# Fitting an antibody to an acidic, partly aromatic face of a DUF2442 protein

This site poses a mixed chemical problem. Its strands carry carboxylates that need polar partners, right beside aromatic and aliphatic side chains that are better shielded from water. The target is a DUF2442 domain-containing protein from Actinomycetes, and the binder is an antibody Fv.

Target sequence: MNRRDARFTAGPYDGKFLVAEEDASGSIAALVCDGRPGALETIADFWFADLRELEIGVTEDGWNVEWLPSGSLGTPR

Starting Fv: VH: EVQLQESGPGLAKPSQTLSLTCSVTGSDIDYYRWNWIRKFPGNKLEYMGYILFSGWIFYNPSLKSQISITRDTSKNHYYLQLNSVTTEDTATYYCARDGPEEQGLDVWGTGTTVTVSS VL: DIVLTQSPASLPVSLGQRATISCRASKSLFFIRMSFLHWYQQKPGQPPKPLIYLASNLASGVPARFSGSGSGTDFTLNIHPVEEEDAATYYCQHSFQVLRTFGGGTKLEIK

A model of the two together, with the target as the first chain:
Amino acid sequence: MNRRDARFTAGPYDGKFLVAEEDASGSIAALVCDGRPGALETIADFWFADLRELEIGVTEDGWNVEWLPSGSLGTPR
Amino acid sequence: EVQLQESGPGLAKPSQTLSLTCSVTGSDIDYYRWNWIRKFPGNKLEYMGYILFSGWIFYNPSLKSQISITRDTSKNHYYLQLNSVTTEDTATYYCARDGPEEQGLDVWGTGTTVTVSS
Amino acid sequence: DIVLTQSPASLPVSLGQRATISCRASKSLFFIRMSFLHWYQQKPGQPPKPLIYLASNLASGVPARFSGSGSGTDFTLNIHPVEEEDAATYYCQHSFQVLRTFGGGTKLEIK
């Protein structure tokens, strides 16, 4: 299982955070989070078949993200 | 075939903690999103929260002070705990899986009814 | 919170006719080319059964007489022709936000 962290820089979630959790099959749970690193709260979640589909969806829907170093957003609660 | 089955006490008294188990067969809880929903007398449905395959949790804000969702991956079970119940927590409780590809709640348990009364 | 308003609350219909059930969302459910609105059927003593996901896709094993349409805020479930076994309560539900909510339900009755 892999996790990727990002910060939204444009779109409807600008200023919020993305936590992308990958299961063993390669499917992605994209958690849109509000708050601050170490104290995040999920506000929306979406499914993607893989990371490529997540990146396409982000680009095509006017999201922009800045990918962060692994673990930057802390442990979810 | 994927099957979910709730189990719980049937009766509880006000102020007690309600504990429910969802037993999952045919699907591994290390995949998907695993939910709790309840149906009140009068047929209103309320979404209570989930536990994700990774262990991430979401709770309905209206329940946040009472609710806990946990899992035991070795047993392929997940759990609902609701503290300090009142008669307003009388409901039929369902566990349900979110399907892949945004299919919504694709498999439901059969439901377990809990009555909270003095 | 997103409020889903179903209408009508009770829907009597004759066998063989068309039943039309409406669900209106207080906020658009459209994102990434999809509307995050789902339909369930529930008969007494049974759990809800999936019917339609993402506004218009039939769930596995659901007969073709069920169909869903709509996008954004206005959604419709159609049943045509109505059969005896379709007597049930129907719920819409969204997954657009982490806090899912359900419509109040529509009870379909055979006249």

Every structure here is computed, and every binding outcome is a prediction drawn from a modelled interface, not a measurement. HC and LC mark the antibody's heavy and light chains, each numbered sequentially, and residues without a prefix belong to the target. Each trial modifies the incumbent, the best design so far.

## The acidic strands and their neighbors

Trial 1 is HC Ser54Met/LC Arg100Lys. The serine, in CDR-H2, rests against Glu21, and the arginine, in CDR-L3, forms a salt bridge with Asp45. The variant is predicted to bind less tightly than the incumbent. Methionine reaches Leu31 as well as Glu21 and lysine keeps the bridge, but HC Leu52 loses Ala29 and Leu31. Neither substitution can be blamed separately.

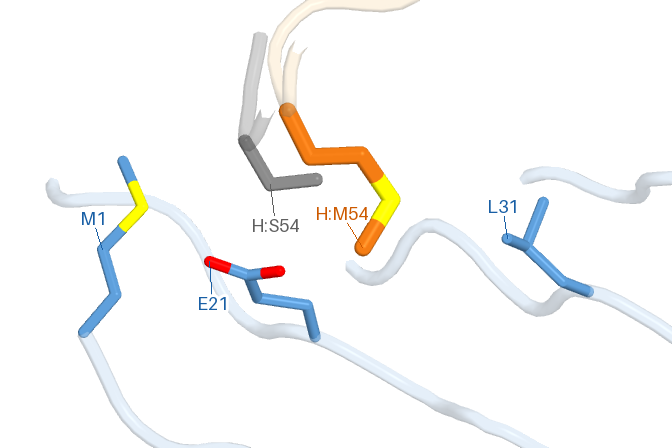
HC Ser54Met near Met1, Glu21 and Leu31, with the old side chain gray, the new one orange and target residues blue. Here and below, any dashes link polar atoms that lie close in one sampled model; the text follows the consensus of the predictions, so the two can differ.

Trial 2, LC Arg100Ile, changes that partner of Asp45 on its own. Once it is introduced, the modelled interaction weakens. Isoleucine finds no lasting contact, and although the HC gains contacts with Trp47, these probably cannot repay the lost charge pair.

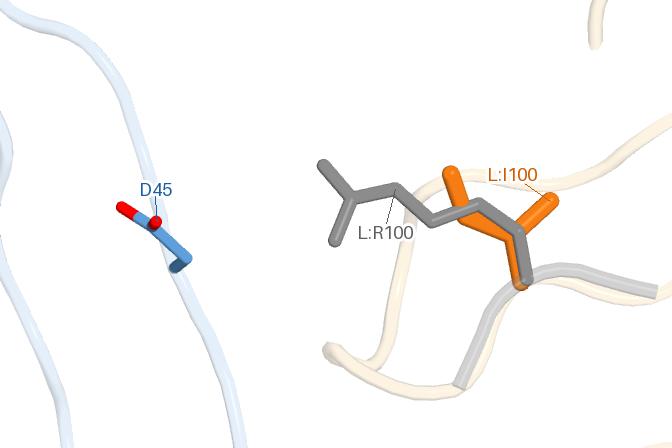
LC Arg100Ile beside Asp45.

Trial 3, LC Gln97Glu, alters a CDR-L3 residue that only grazes Ile43 and Ala44. On a quick pass, it seems to help predicted binding, and the variant becomes the incumbent. Glutamate makes the same faint contacts, so they do not explain the gain.

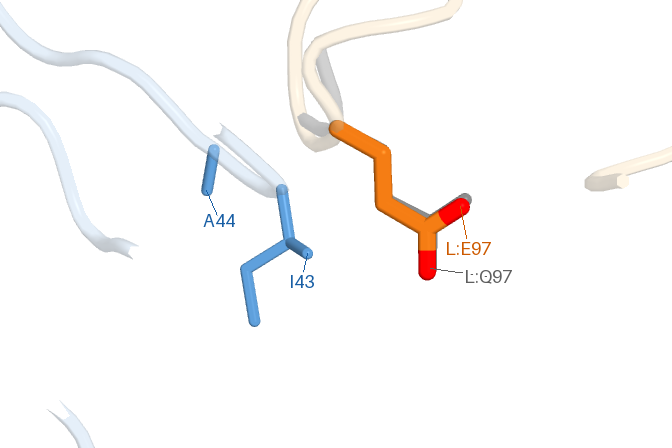
LC Gln97Glu beside Ile43 and Ala44.

Trial 4, HC Leu52Trp, enlarges a CDR-H2 residue lying against Ala29 and Leu31. The computed complex is less tight than the incumbent's. Tryptophan keeps both partners and adds Asp45, but HC Phe53, HC Ser54 and HC Trp56 all lose interactions with Glu21. The indole may push its own loop out of place.

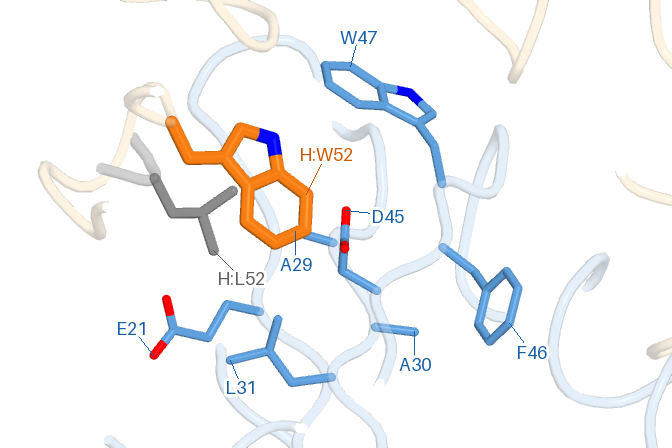
HC Leu52Trp among Glu21, Ala29, Leu31, Asp45 and Trp47.

## CDR-H3 and the light-chain loops

Trial 5, HC Pro100Asp, replaces a CDR-H3 proline that has no persistent target contact. With it in place, the predicted interaction stays about the same, and the incumbent is kept. Aspartate touches Trp47 and hydrogen-bonds to it, a gain perhaps offset by the cost of desolvating a charge.

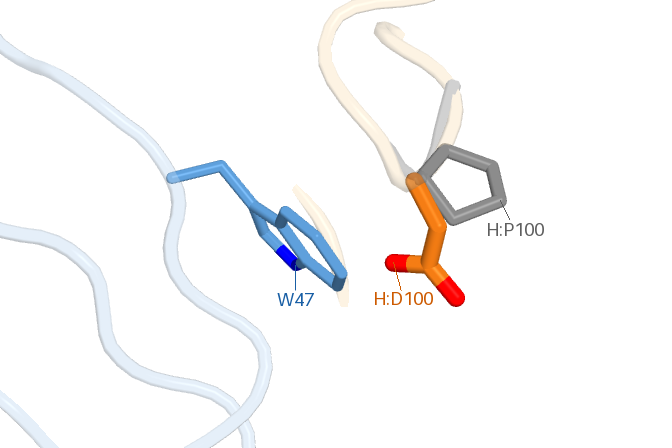
HC Pro100Asp beside Trp47.

Trial 6 is LC Val98Leu. The valine sits against Thr42 and Ile43, and its backbone hydrogen-bonds to that of Ile43. This substitution appears to hurt predicted binding badly. The model no longer settles on a reliable complex, so new contacts cannot be read. Plausibly, a short, β-branched side chain suits this backbone pairing better than a longer one.

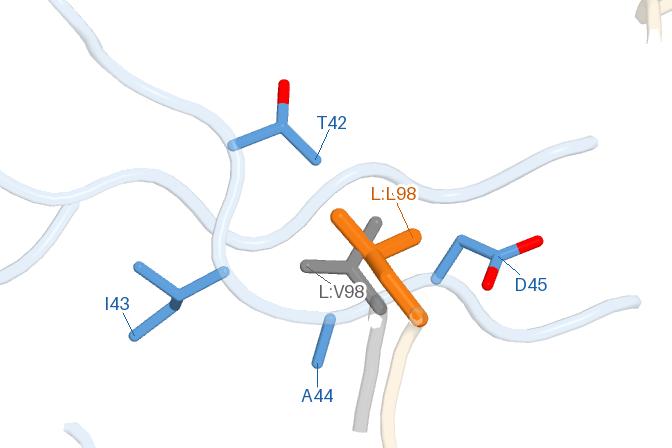
LC Val98Leu by Thr42, Ile43, Ala44 and Asp45.

Trial 7 is HC Pro100Asp/LC Phe31Asp. The proline has no regular partner, while the CDR-L1 phenylalanine contacts Phe46, Asp61 and Trp63. The variant is expected to bind far less tightly than the incumbent, and no dependable binding geometry emerges. Since HC Pro100Asp alone is about neutral, suspicion falls on LC Phe31Asp, which would put a carboxylate against aromatic rings and near another acid.

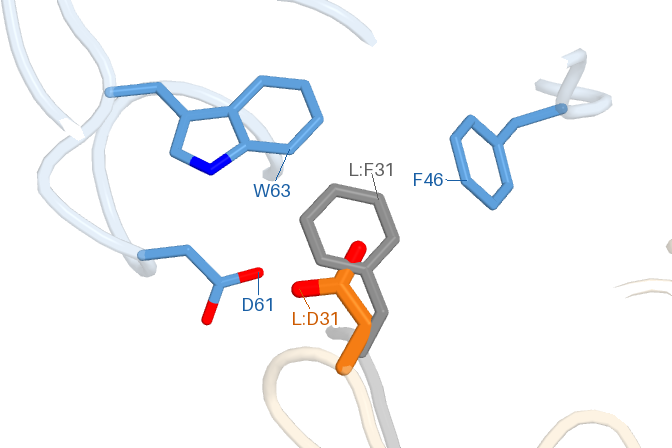
LC Phe31Asp, laid onto the earlier design's pose, with Phe46, Asp61 and Trp63.

Trial 8, LC Ser95Phe, puts a ring where a CDR-L3 serine just brushes Asp45. The modelled interaction weakens sharply. Phenylalanine makes no sustained target contact, while LC Ile32 trades Phe48 for Trp63 and LC Arg33 gains a bridge to Asp61. These shifts hardly explain such a loss, though crowding within the antibody might.

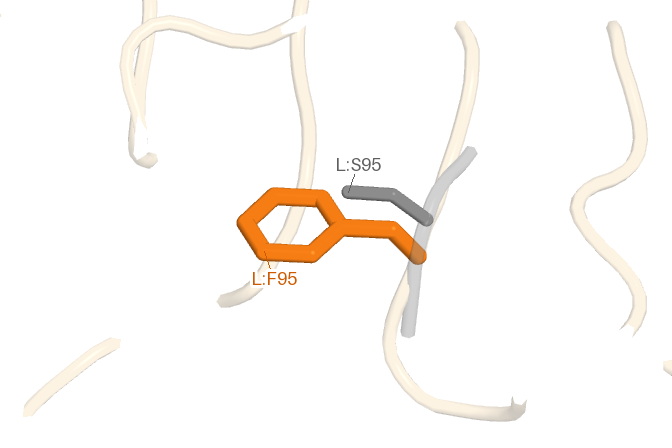
LC Ser95Phe, with no target residue close enough to be drawn.

## Around Glu21, Asp23 and Ala29

Trial 9, HC Phe53Ile, removes a CDR-H2 ring spanning Met1, Glu21, Glu22, Asp23 and Ala29. At first look, predicted binding suffers. Isoleucine touches only Asp23 and Trp47, and the antibody shifts, with HC Tyr31 leaving Asp23 and Ala24 for Trp47. The broad, flat ring probably helps hold the Fv in register.

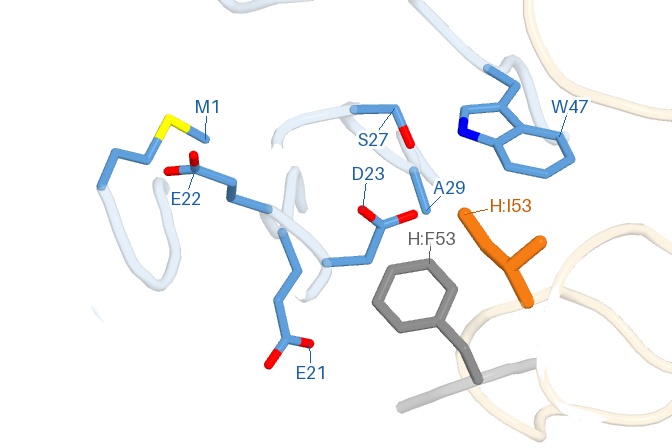
HC Phe53Ile with Met1, Glu21, Glu22, Asp23, Ala29 and Trp47.

Trial 10 is HC Ser54Arg/LC Arg33Ser. The serine touches Glu21, and the CDR-L1 arginine pairs with Glu60. The predicted complex is looser than the incumbent's. HC Arg54 forms a salt bridge with Glu21 and LC Ser33 hydrogen-bonds to Asp61, but the Glu60 bridge is gone. As in trial 1, a longer residue at HC 54 accompanies HC Leu52 losing Ala29 and Leu31. That suggests crowding, although neither trial isolates it.

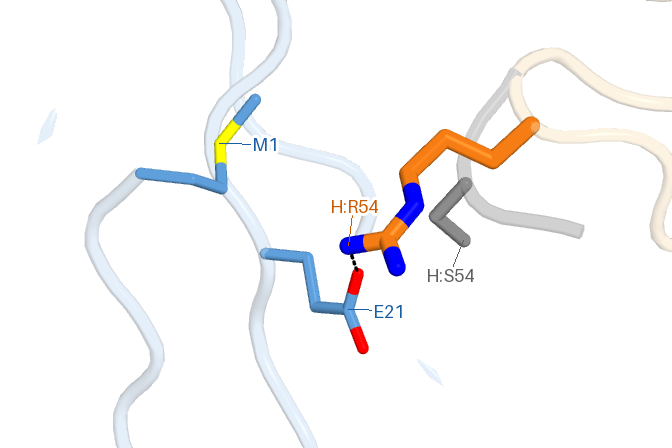
HC Ser54Arg near Met1 and Glu21.

Trial 11, HC Asp30Gly, strips a CDR-H1 side chain in marginal contact with Met1 and Asp23. Afterwards, the computed interaction is essentially unaltered, so the incumbent stands. Glycine still skims Asp23, and the aspartate seems to contribute little at this rim.

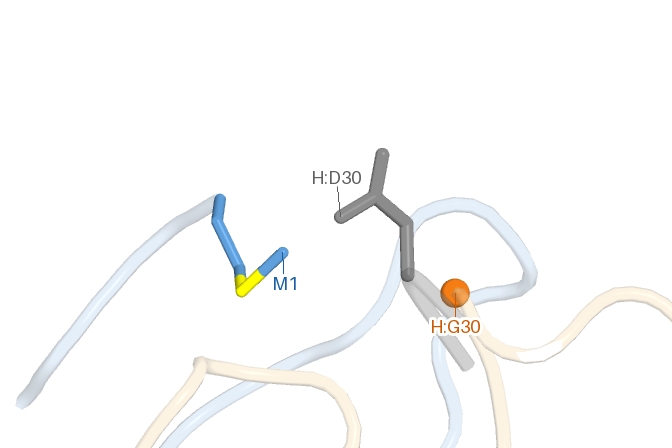
HC Asp30Gly near Met1.

Trial 12, HC Leu52Gly, deletes the side chain that covers Ala29 and Leu31. It looks very damaging to predicted binding, and the model cannot place the antibody with confidence. Glycine likely leaves a cavity and makes the loop more flexible.

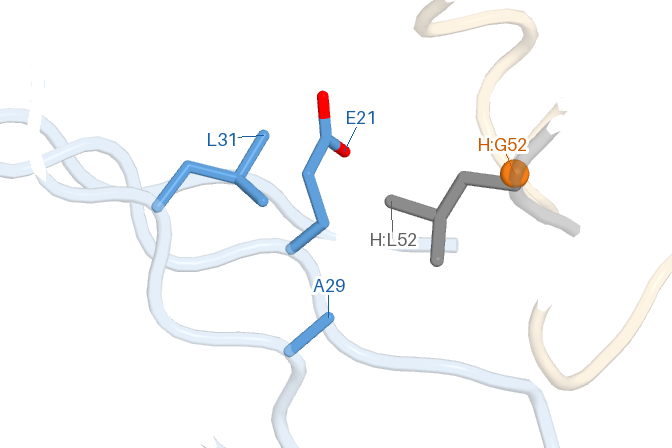
HC Leu52Gly, laid onto the earlier design's pose, with Glu21, Ala29 and Leu31.

Trial 13, HC Leu52Ile, offers the same Ala29 and Leu31 patch an isomer of leucine. The variant is predicted to bind less tightly than the incumbent. Isoleucine loses both partners and only grazes Asp45, while HC Trp56 moves from Val19 and Glu21 toward Thr42 and Arg77. Together with tryptophan and glycine, this suggests that the position depends on shape as well as hydrophobicity.

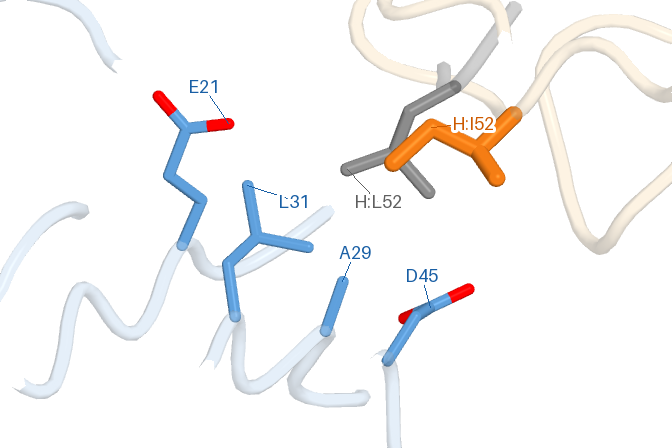
HC Leu52Ile among Glu21, Ala29, Leu31 and Asp45.

## The Phe46 patch and the target's tail

Trial 14, LC Phe36Trp, enlarges a CDR-L1 ring that rests on Phe46. With this substitution, the modelled interaction becomes much weaker. Tryptophan still meets Phe46, but the Fv shifts, and packing is lost between HC Tyr31 and Asp23, HC Tyr50 and Asp45, and HC Leu52 and Ala29. The larger ring may act as a wedge.

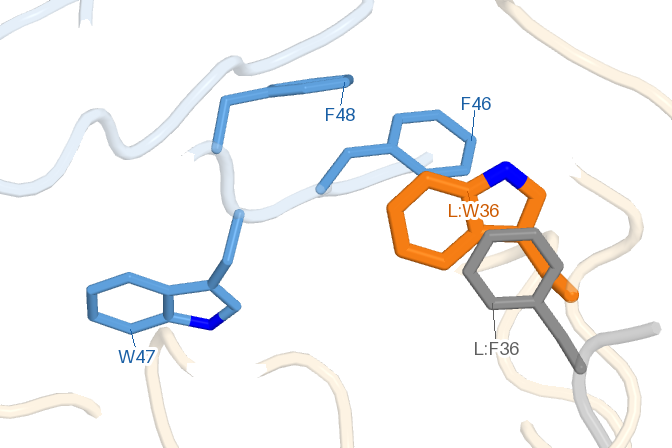
LC Phe36Trp by Phe46, Trp47 and Phe48.

Trial 15, LC Phe31Leu, changes the ring that contacts Phe46, Asp61 and Trp63. A quick pass suggests that it helps predicted binding, and the variant becomes the incumbent. Leucine nestles against Tyr13, Phe46 and Trp63. LC Ile32 trades Phe48 for Trp63 and LC Arg33 gains a bridge to Asp61, but trial 8 shows the same shifts, so they are no guarantee of improvement. More likely, leucine fits the aromatic cluster better while keeping the nonpolar character that aspartate lacks.

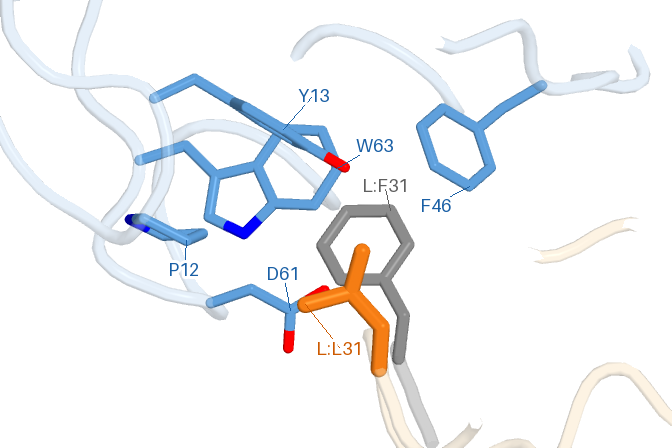
LC Phe31Leu with Tyr13, Phe46, Asp61 and Trp63.

Trial 16 is HC Trp56Tyr/LC Ile32Leu. The tryptophan covers Val19, Glu21, Leu31 and Pro76, and the isoleucine touches Asp61 and Trp63. The computed complex is tighter than the incumbent's, and both substitutions are kept. Tyrosine lies against Leu31, Pro76 and Arg77, hydrogen-bonding to Thr42 and the Arg77 backbone. LC Leu32 contacts Phe46 and Trp63, and its backbone hydrogen-bonds to Asp61. HC Ser54 also gains a hydrogen bond to Glu21, though HC Leu52 loses Leu31. Added polar contacts and closer aromatic packing could both contribute, and the credit cannot be divided.

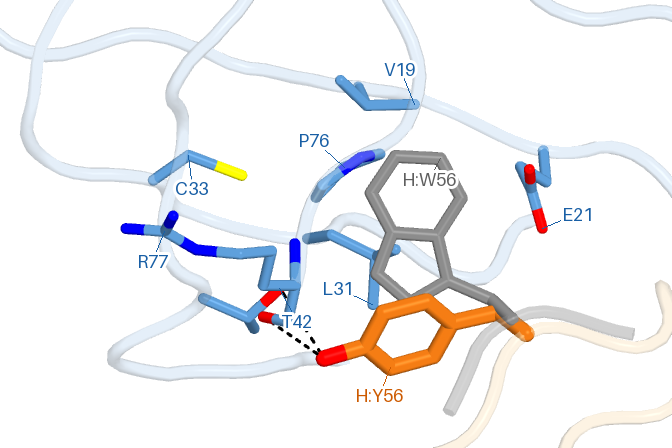
HC Trp56Tyr with Val19, Glu21, Leu31, Thr42, Pro76 and Arg77.

## The whole interface

The best design carries HC Trp56Tyr/LC Phe31Leu/LC Ile32Leu/LC Gln97Glu. It is predicted to bind far better than the starting Fv, through a confidently modelled interface.

Final Fv: VH: EVQLQESGPGLAKPSQTLSLTCSVTGSDIDYYRWNWIRKFPGNKLEYMGYILFSGYIFYNPSLKSQISITRDTSKNHYYLQLNSVTTEDTATYYCARDGPEEQGLDVWGTGTTVTVSS VL: DIVLTQSPASLPVSLGQRATISCRASKSLFLLRMSFLHWYQQKPGQPPKPLIYLASNLASGVPARFSGSGSGTDFTLNIHPVEEEDAATYYCQHSFEVLRTFGGGTKLEIK

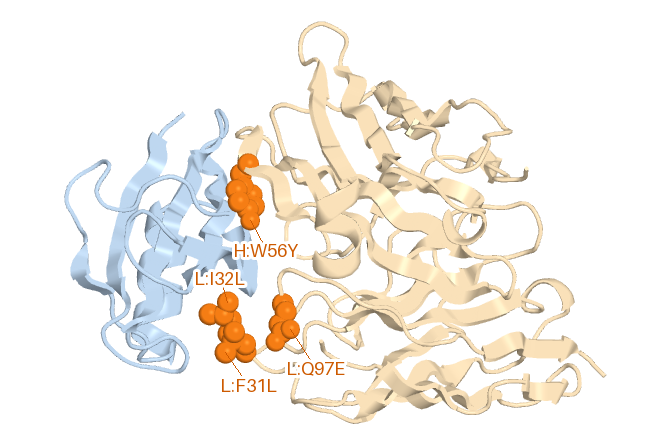
The final complex, with the target pale blue, the binder pale orange and side chains that differ from the start as orange spheres.

The predictions favor a binder that surrounds Asp45 with polar partners, here salt bridges from HC Arg33 and LC Arg100 and a hydrogen bond from HC Tyr50. LC Arg33 likewise meets Glu60 and Asp61, while CDR-H3 covers Trp47. The aromatic cluster of Tyr13, Phe46 and Trp63 favors moderately sized nonpolar residues: leucine at LC 31, accompanied by leucine at LC 32 and phenylalanine at LC 36. LC Val98 pairs with the Ile43 backbone, and glutamate is preferred at LC 97 for reasons the contacts leave open.

In CDR-H2, the favored arrangement is leucine at HC 52 against Ala29 and a flat ring at HC 53 across Glu21 to Asp23. The best design adds to these a small hydrogen-bonding residue at HC 54 and a tyrosine at HC 56 that reaches the target's tail. The predictions discourage extra bulk at LC 36, LC 95 and LC 98, reshaping HC 52, removing the positive charge at LC 100 and, probably, placing an acid at LC 31.